# Changing an antibody against the mRNA interferase HigB

Our target was the mRNA interferase HigB, from Planctomycetia.

Target sequence: MNIISRPAILEAQRRHPRCRKWLEEWWRNARSAQWTSLEDVRRTYPSADQVNKFLIFDAPEAKRLIVGIRYSRETPYRGGTLFVKEFLTHSDYVRGNWKKG

Starting antibody Fv, numbered sequentially along each chain: VH: DVQLQESGPSLVKPSQTLSLTCSVTGDSYEYGPFSWIRKFPGNRLEYMGYVFFESTGYYNPSLKSRISITRDTSKNQYYLDLNSVTTEDTATYYCANNGTAYWGQGTLVTVSA VL: DIVLTQSPATLSVTPGNSVSLSCRASQSVEDFLHWYQQKSHESPRLLIKFATTRLSGIPSRFSGSGSGTDFTLSINSVETEDFGMYFCQQDNSYPFTFGGGTKLEIK

Here is the predicted structure of the unmutated complex.
């Protein structure tokens, strides 16, 4: 997958140092993946969910990684594109503001 | 396909605010990064910044507080405002989408008294 | 700021021959280096993402290599439509920067 952007993941790591290893692993797995559906995503991340245009990944420390998804047939990028939106606490995730936009 | 088109004034006076609009047509892409890039005379490119999901993702520090990138999702438009321009801001301005995979045609803006 | 130095500034080539364009970063950008083409009176076109990944619809004669500080765009058997400017760009570190470009022109 093409991932936009590396600085967004680095900023999440800076704000949440205990999630750094998981975020690097997520980046590596997502970069090498060619996900065509939520079923493909769930082969690597069984707890992943999709709400409209967003994938939700469960991270350590009750965090959620919210990414926009365009599967490979919708973009010139081989393997599709992921758009890193937010790295949320549990409380912010439950509030649901991330669904906007 | 996504199509982008820049619009705005071709001439701006020094000390004024440069305001440009990028109109997005085709397959609308509301949550992708919307970027502004400019090309100076002499073929130098500068990445000005991008906005991401209604929030600013990044502004180039060389532009500091002079730059604002905003969007209106109801109109499929996003905007560049560059305050306090000088002749050094004369450039061709491009809007771009989806991590710079889709570019507008560019619009030449001249800053001159 | 990461400076990207492209060389040569101008490269003259006869169609059918192969060329290599260089981009050197002042410090490591890992593989966060991207290649663009801009023909006269056209907008930039993204060719290669992450040093080596060709975008869909880009001819296979274009290939990218390198990591860290030294990067190469190779064009195998240059065609007449390939003439124009080529830029590298990094998004590893703020501010994002472009190289000065290489002009590919007919010999």
């Amino acid at each position: 997958m093409n991932i936009i952007s590396r600085p967004a993941i680095l900023e999440a790591q800076r704000r949440h140092p205990r999630c750094r290893k998981w975020l690097e692993e997520w980046w590596r797995n997502a970069r090498s993946a060619q996900w065509t559906s939520l079923e493909d995503v769930r082969r690597t991340y069984p707890s992943a969910d999709q709400v409209n245009k967003f994938l939700i990944f469960d991270a350590p420390e009750a965090k959620r990684l919210i990414v926009g998804i365009r599967y490979s047939r919708e973009t010139p990028y081989r393997g599709g594109t992921l758009f890193v939106k937010e790295f949320l606490t549990h409380s912010d995730y439950v509030r649901g503001n991330w669904k906007k936009g | 396909d996504v199509q982008l088109q820049e619009s705005g004034p071709s001439l701006v006076k020094p000390s004024q605010t440069l305001s440009l609009t990028c109109s997005v047509t085709g397959d609308s892409y509301e949550y992708g990064p919307f970027s502004w890039i400019r090309k100076f005379p002499g073929n130098r490119l500068e990445y000005m910044g991008y906005v991401f999901f209604e929030s600013t993702g990044y502004y180039n520090p060389s532009l500091k507080s002079r730059i604002s990138i905003t969007r209106d999702t109801s109109k499929n438009q996003y905007y560049l405002d560059l305050n306090s321009v000088t002749t050094e801001d004369t450039a061709t301005y491009y809007c771009a989408n989806n991590g710079t995979a889709y570019w507008g045609q560019g619009t030449l803006v001249t800053v001159s008294a | 700021d990461i400076v990207l130095t492209q060389s040569p500034a101008t490269l003259s080539v006869t169609p059918g021959n192969s060329v290599s364009l260089s981009c050197r970063a002042s410090q490591s950008v890992e593989d966060f280096l991207h290649w663009y083409q801009q023909k006269s009176h056209e907008s930039p076109r993204l060719l290669i993402k992450f040093a080596t990944t060709r975008l869909s619809g880009i001819p296979s004669r274009f290939s990218g290599s390198g990591s860290g500080t030294d990067f190469t765009l190779s064009i195998n058997s240059v065609e007449t439509e390939d003439f124009g400017m080529y830029f590298c760009q990094q998004d590893n570190s703020y501010p994002f920067t472009f190289g000065g470009g290489t002009k590919l022109e007919i010999k």

Every structure and binding outcome here is a computed prediction, with no experiment behind it.

## Trial 1: Heavy Y29K

The predicted effect of heavy Y29K was weaker binding. Tyr29, in CDR-H1, had only grazed the target's Arg70, and with lysine there the antibody could not be placed reliably. We might suspect the positive charge, brought close to an arginine. The starting design remained the current lead.

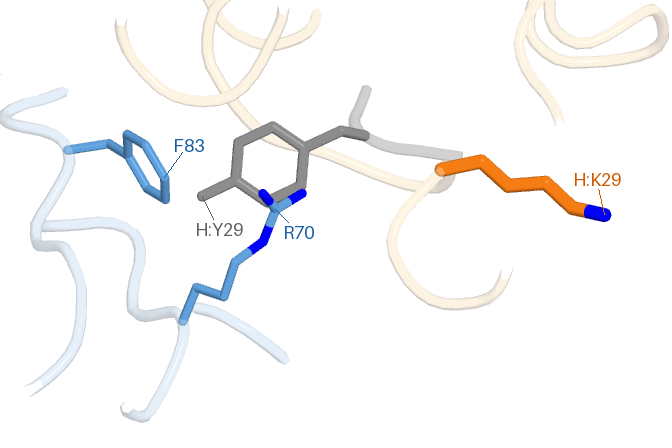
Heavy Y29K near target Arg70 and Phe83, with the old side chain gray, the new one orange and target residues blue. Here and below, any dashes link polar atoms that lie close in one sampled model; only those that persist from model to model count as bonds in the text.

## Trial 2: Heavy S28Q and Y29Q

Taking heavy S28Q and Y29Q together, the predicted trend in binding was flat. Ser28 had hydrogen-bonded to target Arg70 through its backbone. The longer Gln28 bonded to Arg70, lay against it and reached the backbone of target Glu74, while Gln29 made no lasting contact. Perhaps gains and losses cancelled, and neither change was kept.

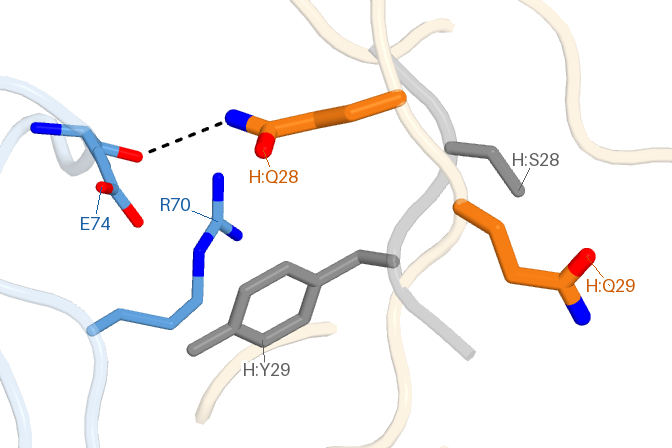
Heavy S28Q and Y29Q near target Arg70 and Glu74, with the old binder laid onto the new pose.

## Trial 3: Light N92F

After light N92F, modelled binding moved down from the current lead. Asn92, in CDR-L3, had brushed Leu10 on a target helix. You might expect phenylalanine to suit a leucine neighbor, but no dependable pose emerged, and the contacts did not tell us why.

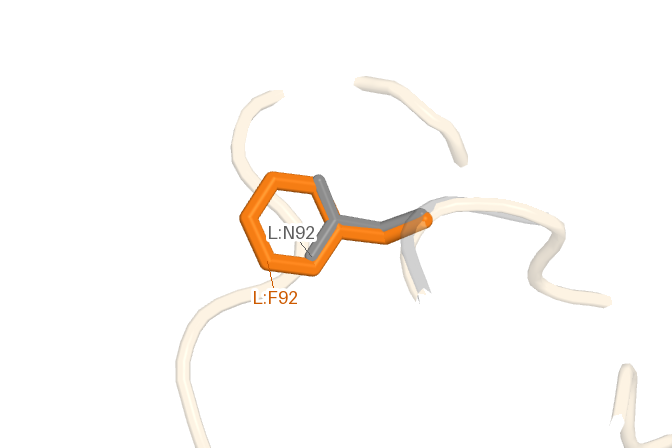
Light N92F laid onto the earlier pose, with no target residue close enough to draw.

## Trial 4: Heavy T100L

Heavy T100L was expected to weaken binding. Thr100, in CDR-H3, had only a glancing contact with target Tyr77, and the leucine variant's position was uncertain. With so little contact to lose, the larger side chain may have disturbed the antibody's own loop.

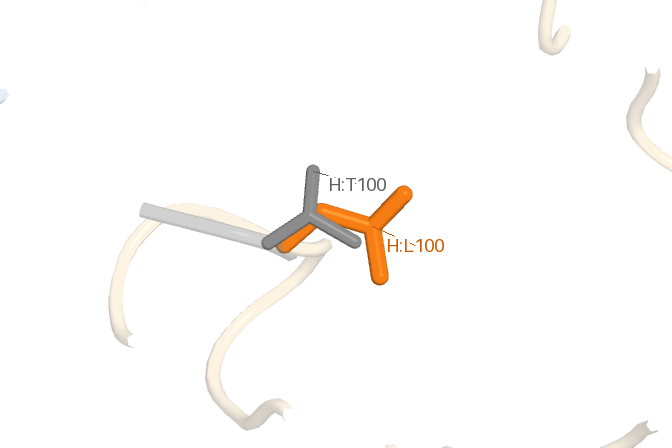
Heavy T100L laid onto the earlier pose, with no target residue near enough to show.

## Trial 5: Light R54S

For light R54S, the forecast for binding pointed downward. Arg54, in CDR-L2, had just skimmed target Arg78. Separating two positive charges sounds helpful, yet the serine variant found no convincing pose. That faint contact did not explain the result.

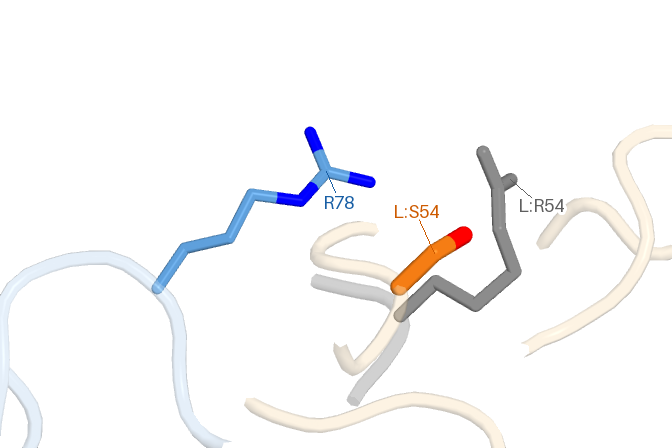
Light R54S beside target Arg78.

## Trial 6: Heavy E54Y and light Y94H

With heavy E54Y and light Y94H, predicted binding fell below the current lead. Glu54, in CDR-H2, had rested on the target's terminal Gly101, and Tyr94, in CDR-L3, on its Pro7. The new complex was too uncertain to read. Tyrosine might have crowded the first site, or the smaller histidine covered the proline less well, but we could not separate the two.

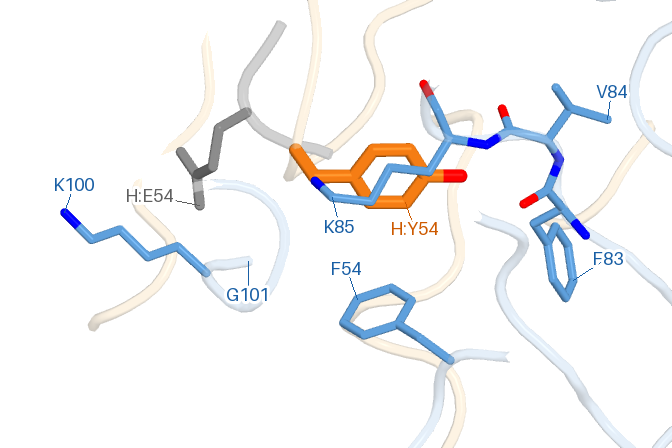
Heavy E54Y laid onto the earlier pose, near target Phe54, Lys85, Lys100 and Gly101.

## Trial 7: Heavy N98M and light D31S

The expected result of heavy N98M with light D31S was a looser hold. Asn98, in CDR-H3, had hydrogen-bonded to target Thr75 and met Tyr77 through both packing and a backbone bond. Asp31, in CDR-L1, had formed a salt bridge with target Arg31. No trustworthy pose remained. Methionine lacks the amide and serine the charge, so either loss could have mattered.

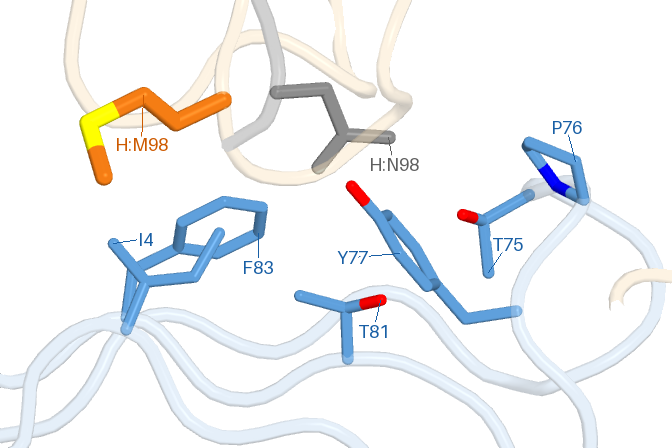
Heavy N98M laid onto the earlier pose, near target Thr75, Pro76 and Tyr77.

## Trial 8: Heavy F34W

For heavy F34W, the predicted direction of binding was upward. Notice that neither phenylalanine nor tryptophan at this CDR-H1 position kept steady contact with the target. The effect was presumably indirect, perhaps with the larger ring bracing the binding loops from within. This design became the current lead.

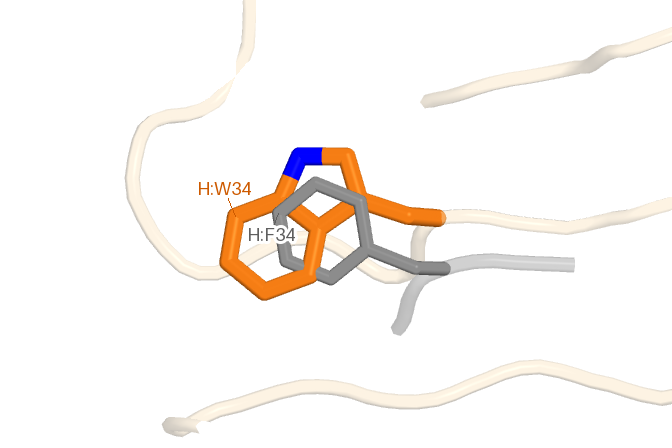
Heavy F34W, with no target residue close enough to draw.

## Trial 9: Heavy Y31F

After heavy Y31F, modelled binding stayed about level with the current lead. There, Tyr31 of CDR-H1 had leaned on target Lys53. Phenylalanine kept that contact and also met target Phe54, Gly68 and Phe83. The hydroxyl thus seemed dispensable, but the wider contact brought no clear benefit, and we kept tyrosine.

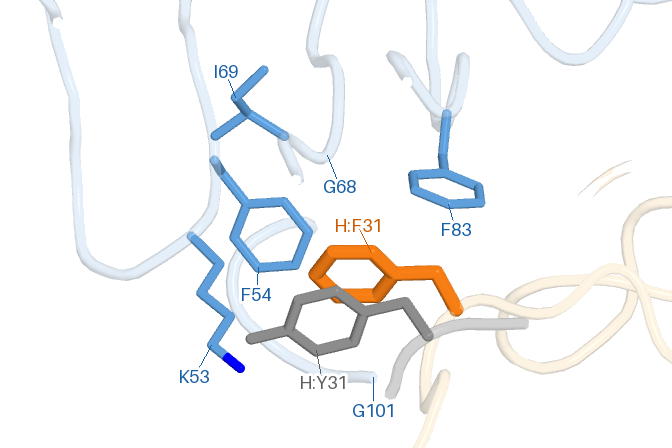
Heavy Y31F among target Lys53, Phe54, Gly68 and Phe83.

## Trial 10: Light E30L

Light E30L was predicted to make binding weaker. Glu30, in CDR-L1, had formed a salt bridge with target Arg6, and the leucine variant could not be positioned with confidence. In these surroundings, giving up the charge apparently brought nothing in return. The change was not kept.

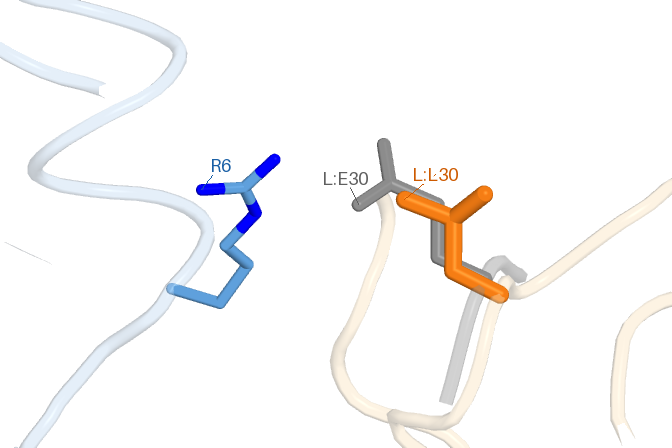
Light E30L beside target Arg6.

## Trial 11: Heavy F53K

For heavy F53K, the computed direction of binding was steeply downward. Phe53, in CDR-H2, had sat against Phe54, Phe83 and Lys85 on the target's strands. Lysine left no credible pose. A plausible reading is that we both lost a ring from an aromatic cluster and put a positive charge beside Lys85.

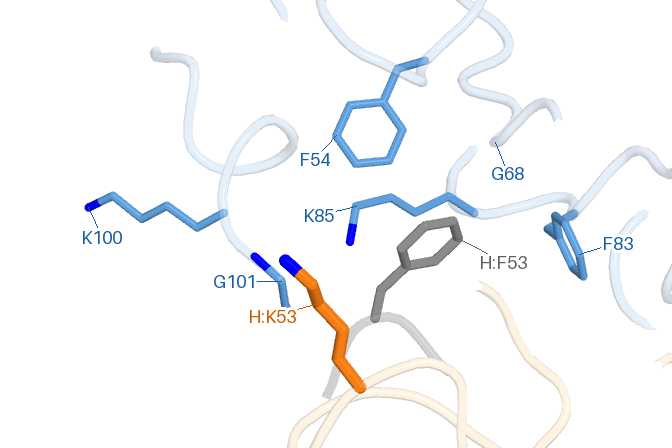
Heavy F53K laid onto the earlier pose, near target Phe54, Phe83 and Lys85.

## Trial 12: Light F32Y and D91N

With light F32Y and D91N, predicted binding dropped far below the current lead. Phe32, in CDR-L1, had pressed against target Arg6 and Trp27, while Asp91, in CDR-L3, lightly touched Arg6 and Pro7. The variant's placement was unreliable. The added hydroxyl may have crowded the site, or the acid near Arg6 may have been missed, and this trial could not say which.

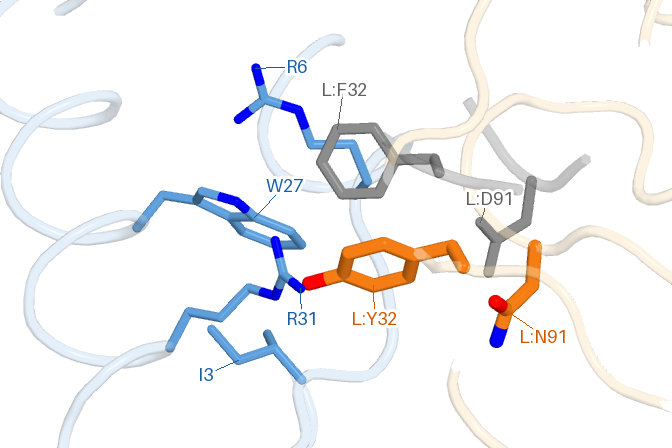
Light F32Y and D91N near target Arg6, Trp27 and Arg31.

## Trial 13: Heavy Y102G

The computed effect of heavy Y102G was much weaker binding. Tyr102, at the end of CDR-H3, had lain against target Pro76, and the glycine variant had no settled pose. Glycine removes the side chain but also frees the backbone, so the damage may have come from a slacker loop.

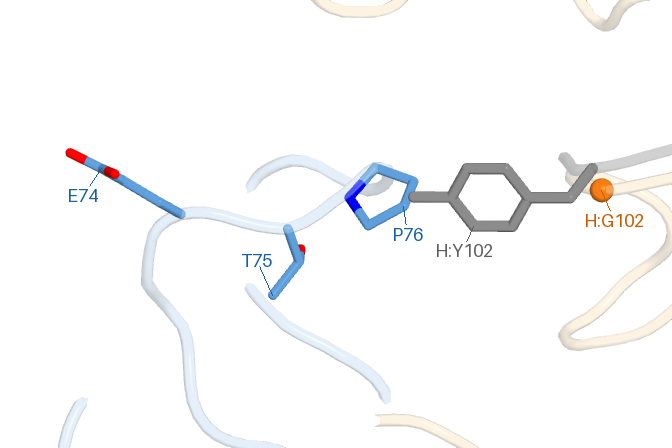
Heavy Y102G near target Glu74, Thr75 and Pro76.

## Trial 14: Light E30L and F32V

For light E30L with F32V, the predicted direction of binding was steeply upward. Leu30 only grazed target Arg6, where glutamate had made a salt bridge. Val32 still packed against Arg6 but gave up the ring's contact with Trp27. Elsewhere in the interface, heavy Tyr31 gained contact with target Gly68, and heavy Phe52 with Phe83.

Remember that E30L alone had hurt the prediction, so with Leu30 present, valine made the difference. Perhaps the smaller side chain let the whole antibody seat better, though F32V was never tried alone. Both changes entered the current lead.

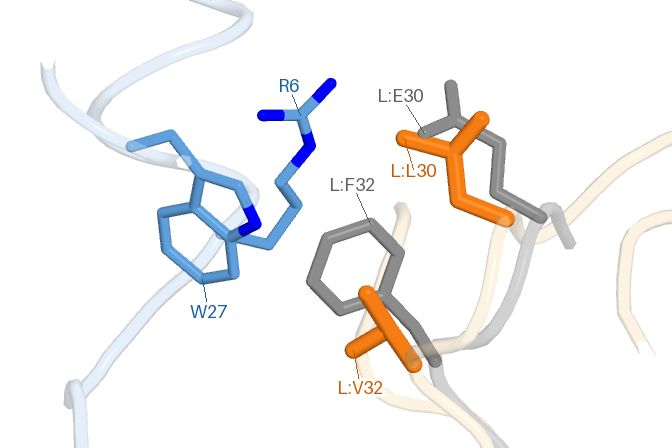
Light F32V and E30L near target Arg6 and Trp27.

## Trial 15: Light N92Y

After light N92Y, modelled binding rose above the current lead. Asn92 had been skimming target Arg6, Pro7 and Leu10. Tyrosine settled against Arg6 and Leu10, and light Phe50 picked up target Asn2.

A ring can cover both a leucine and an arginine's long stem, so why had phenylalanine fared poorly? The hydroxyl may suit a partly exposed site, or the changes made since may have repositioned the loop. Tyr92 was carried forward.

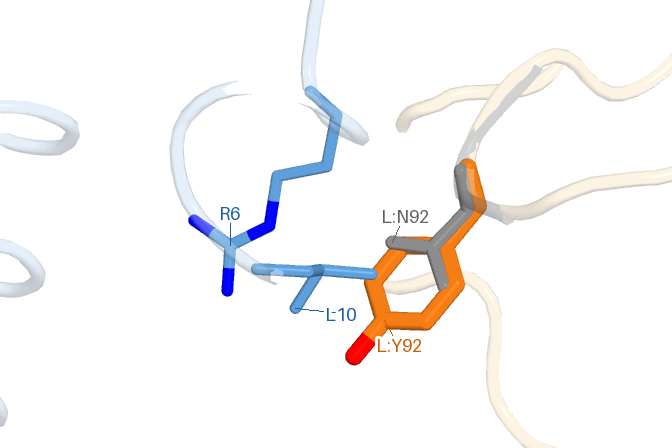
Light N92Y beside target Arg6 and Leu10.

## Trial 16: Heavy G99N

Heavy G99N was expected to leave binding neither stronger nor weaker. Gly99, in CDR-H3, had made only faint contact with target Ile4 and Tyr77. Asparagine packed against Ile4 and formed a backbone hydrogen bond to Tyr77, while heavy Tyr31 traded target Gly68 for Arg70. That shift may have offset the local gains, and glycine stayed.

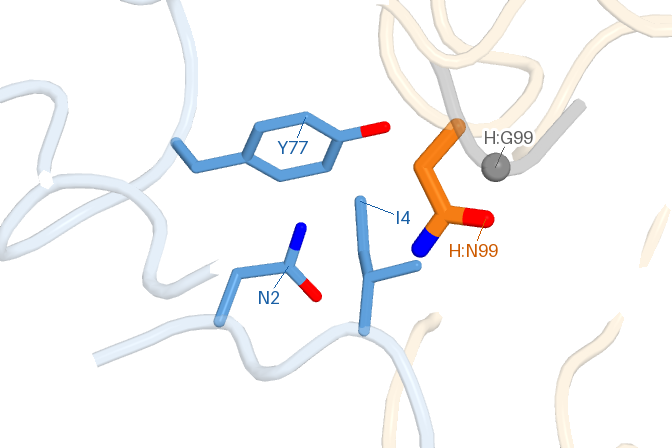
Heavy G99N near target Asn2, Ile4 and Tyr77.

## Trial 17: Heavy F52M and Y102V

For heavy F52M with Y102V, the forecast for binding showed no real movement. Met52, in CDR-H2, covered target Ile4 and Phe83 as phenylalanine had, while Val102 lost the contact with Pro76. This suggested that the earlier glycine had cost more than that contact alone, since valine would still restrain the backbone. Neither change was kept.

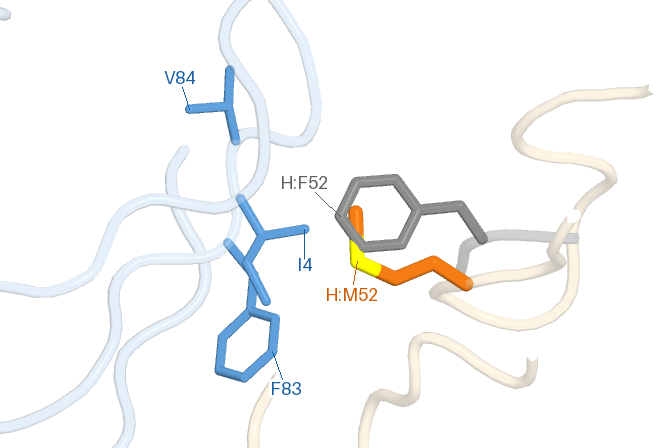
Heavy F52M near target Ile4, Phe83 and Val84.

## Trial 18: Heavy T56S

After heavy T56S, predicted binding moved neither up nor down from the current lead. Thr56, in CDR-H2, had no persistent target contact, and serine merely brushed target Lys85. Removing a methyl group at this edge seemed to matter little, so threonine stayed.

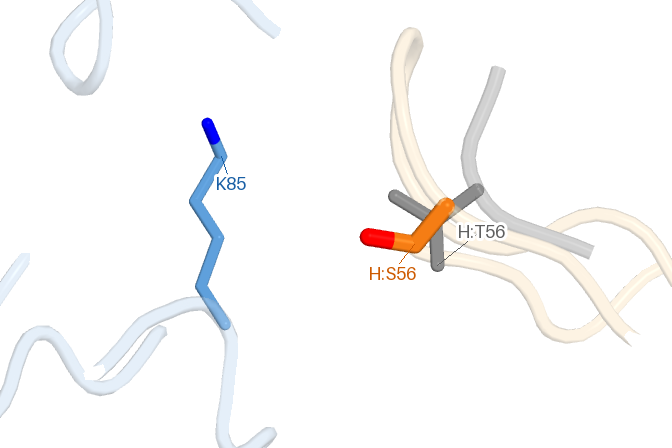
Heavy T56S beside target Lys85.

## The resulting design

The best design came from trial 15 and carried heavy F34W with light E30L, F32V and N92Y. Its predicted binding was far better than at the start, although the modelled interface earned only moderate confidence.

Final sequences: VH: DVQLQESGPSLVKPSQTLSLTCSVTGDSYEYGPWSWIRKFPGNRLEYMGYVFFESTGYYNPSLKSRISITRDTSKNQYYLDLNSVTTEDTATYYCANNGTAYWGQGTLVTVSA VL: DIVLTQSPATLSVTPGNSVSLSCRASQSVLDVLHWYQQKSHESPRLLIKFATTRLSGIPSRFSGSGSGTDFTLSINSVETEDFGMYFCQQDYSYPFTFGGGTKLEIK

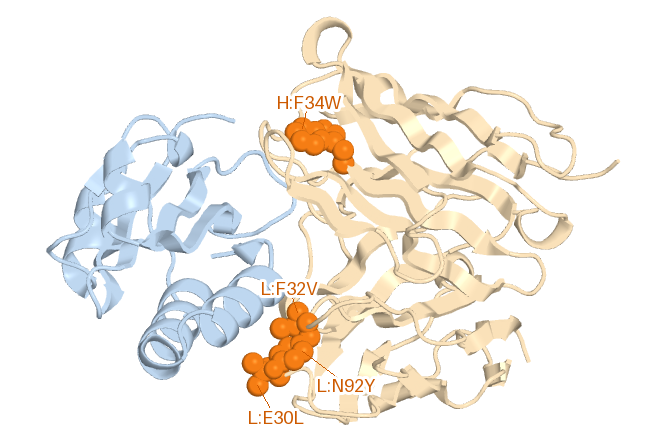
The whole final complex, with the target pale blue, the binder pale orange and side chains that differ from the start as orange spheres.

## What this target wants from a binder

On the target's strands, the predictions favored hydrophobic side chains around Ile4, Phe54 and Phe83. Heavy Phe53 and a ring at heavy 31 served there, while heavy 52 appeared to accept methionine as well as phenylalanine. Acids paired with nearby basic residues, heavy Asp27 with Arg70 and heavy Glu30 with Lys53, though neither acid was varied.

The target's Pro76 and Tyr77 loop was held by heavy Asn98, Ala101 and Tyr102, together with light Leu46, Lys49, Leu55 and Ser56. This was mostly packing, supported by backbone hydrogen bonds.

On the helices, the predictions favored compact light Val32 alongside Leu30, with Tyr92 over target Arg6 and Leu10. Light Tyr94 and Phe96 covered Pro7, Phe50 met Trp27 and Arg31, and Asp31 supplied a salt bridge to Arg31. Behind the interface, tryptophan was preferred at heavy 34.

The predictions argued against lysine at heavy 29 or 53, leucine at heavy 100, glycine at heavy 102 and serine at light 54, and against light Leu30 while Phe32 remained. Above all, they favored judging neighboring changes together, because extra contacts alone did not reliably make a better design.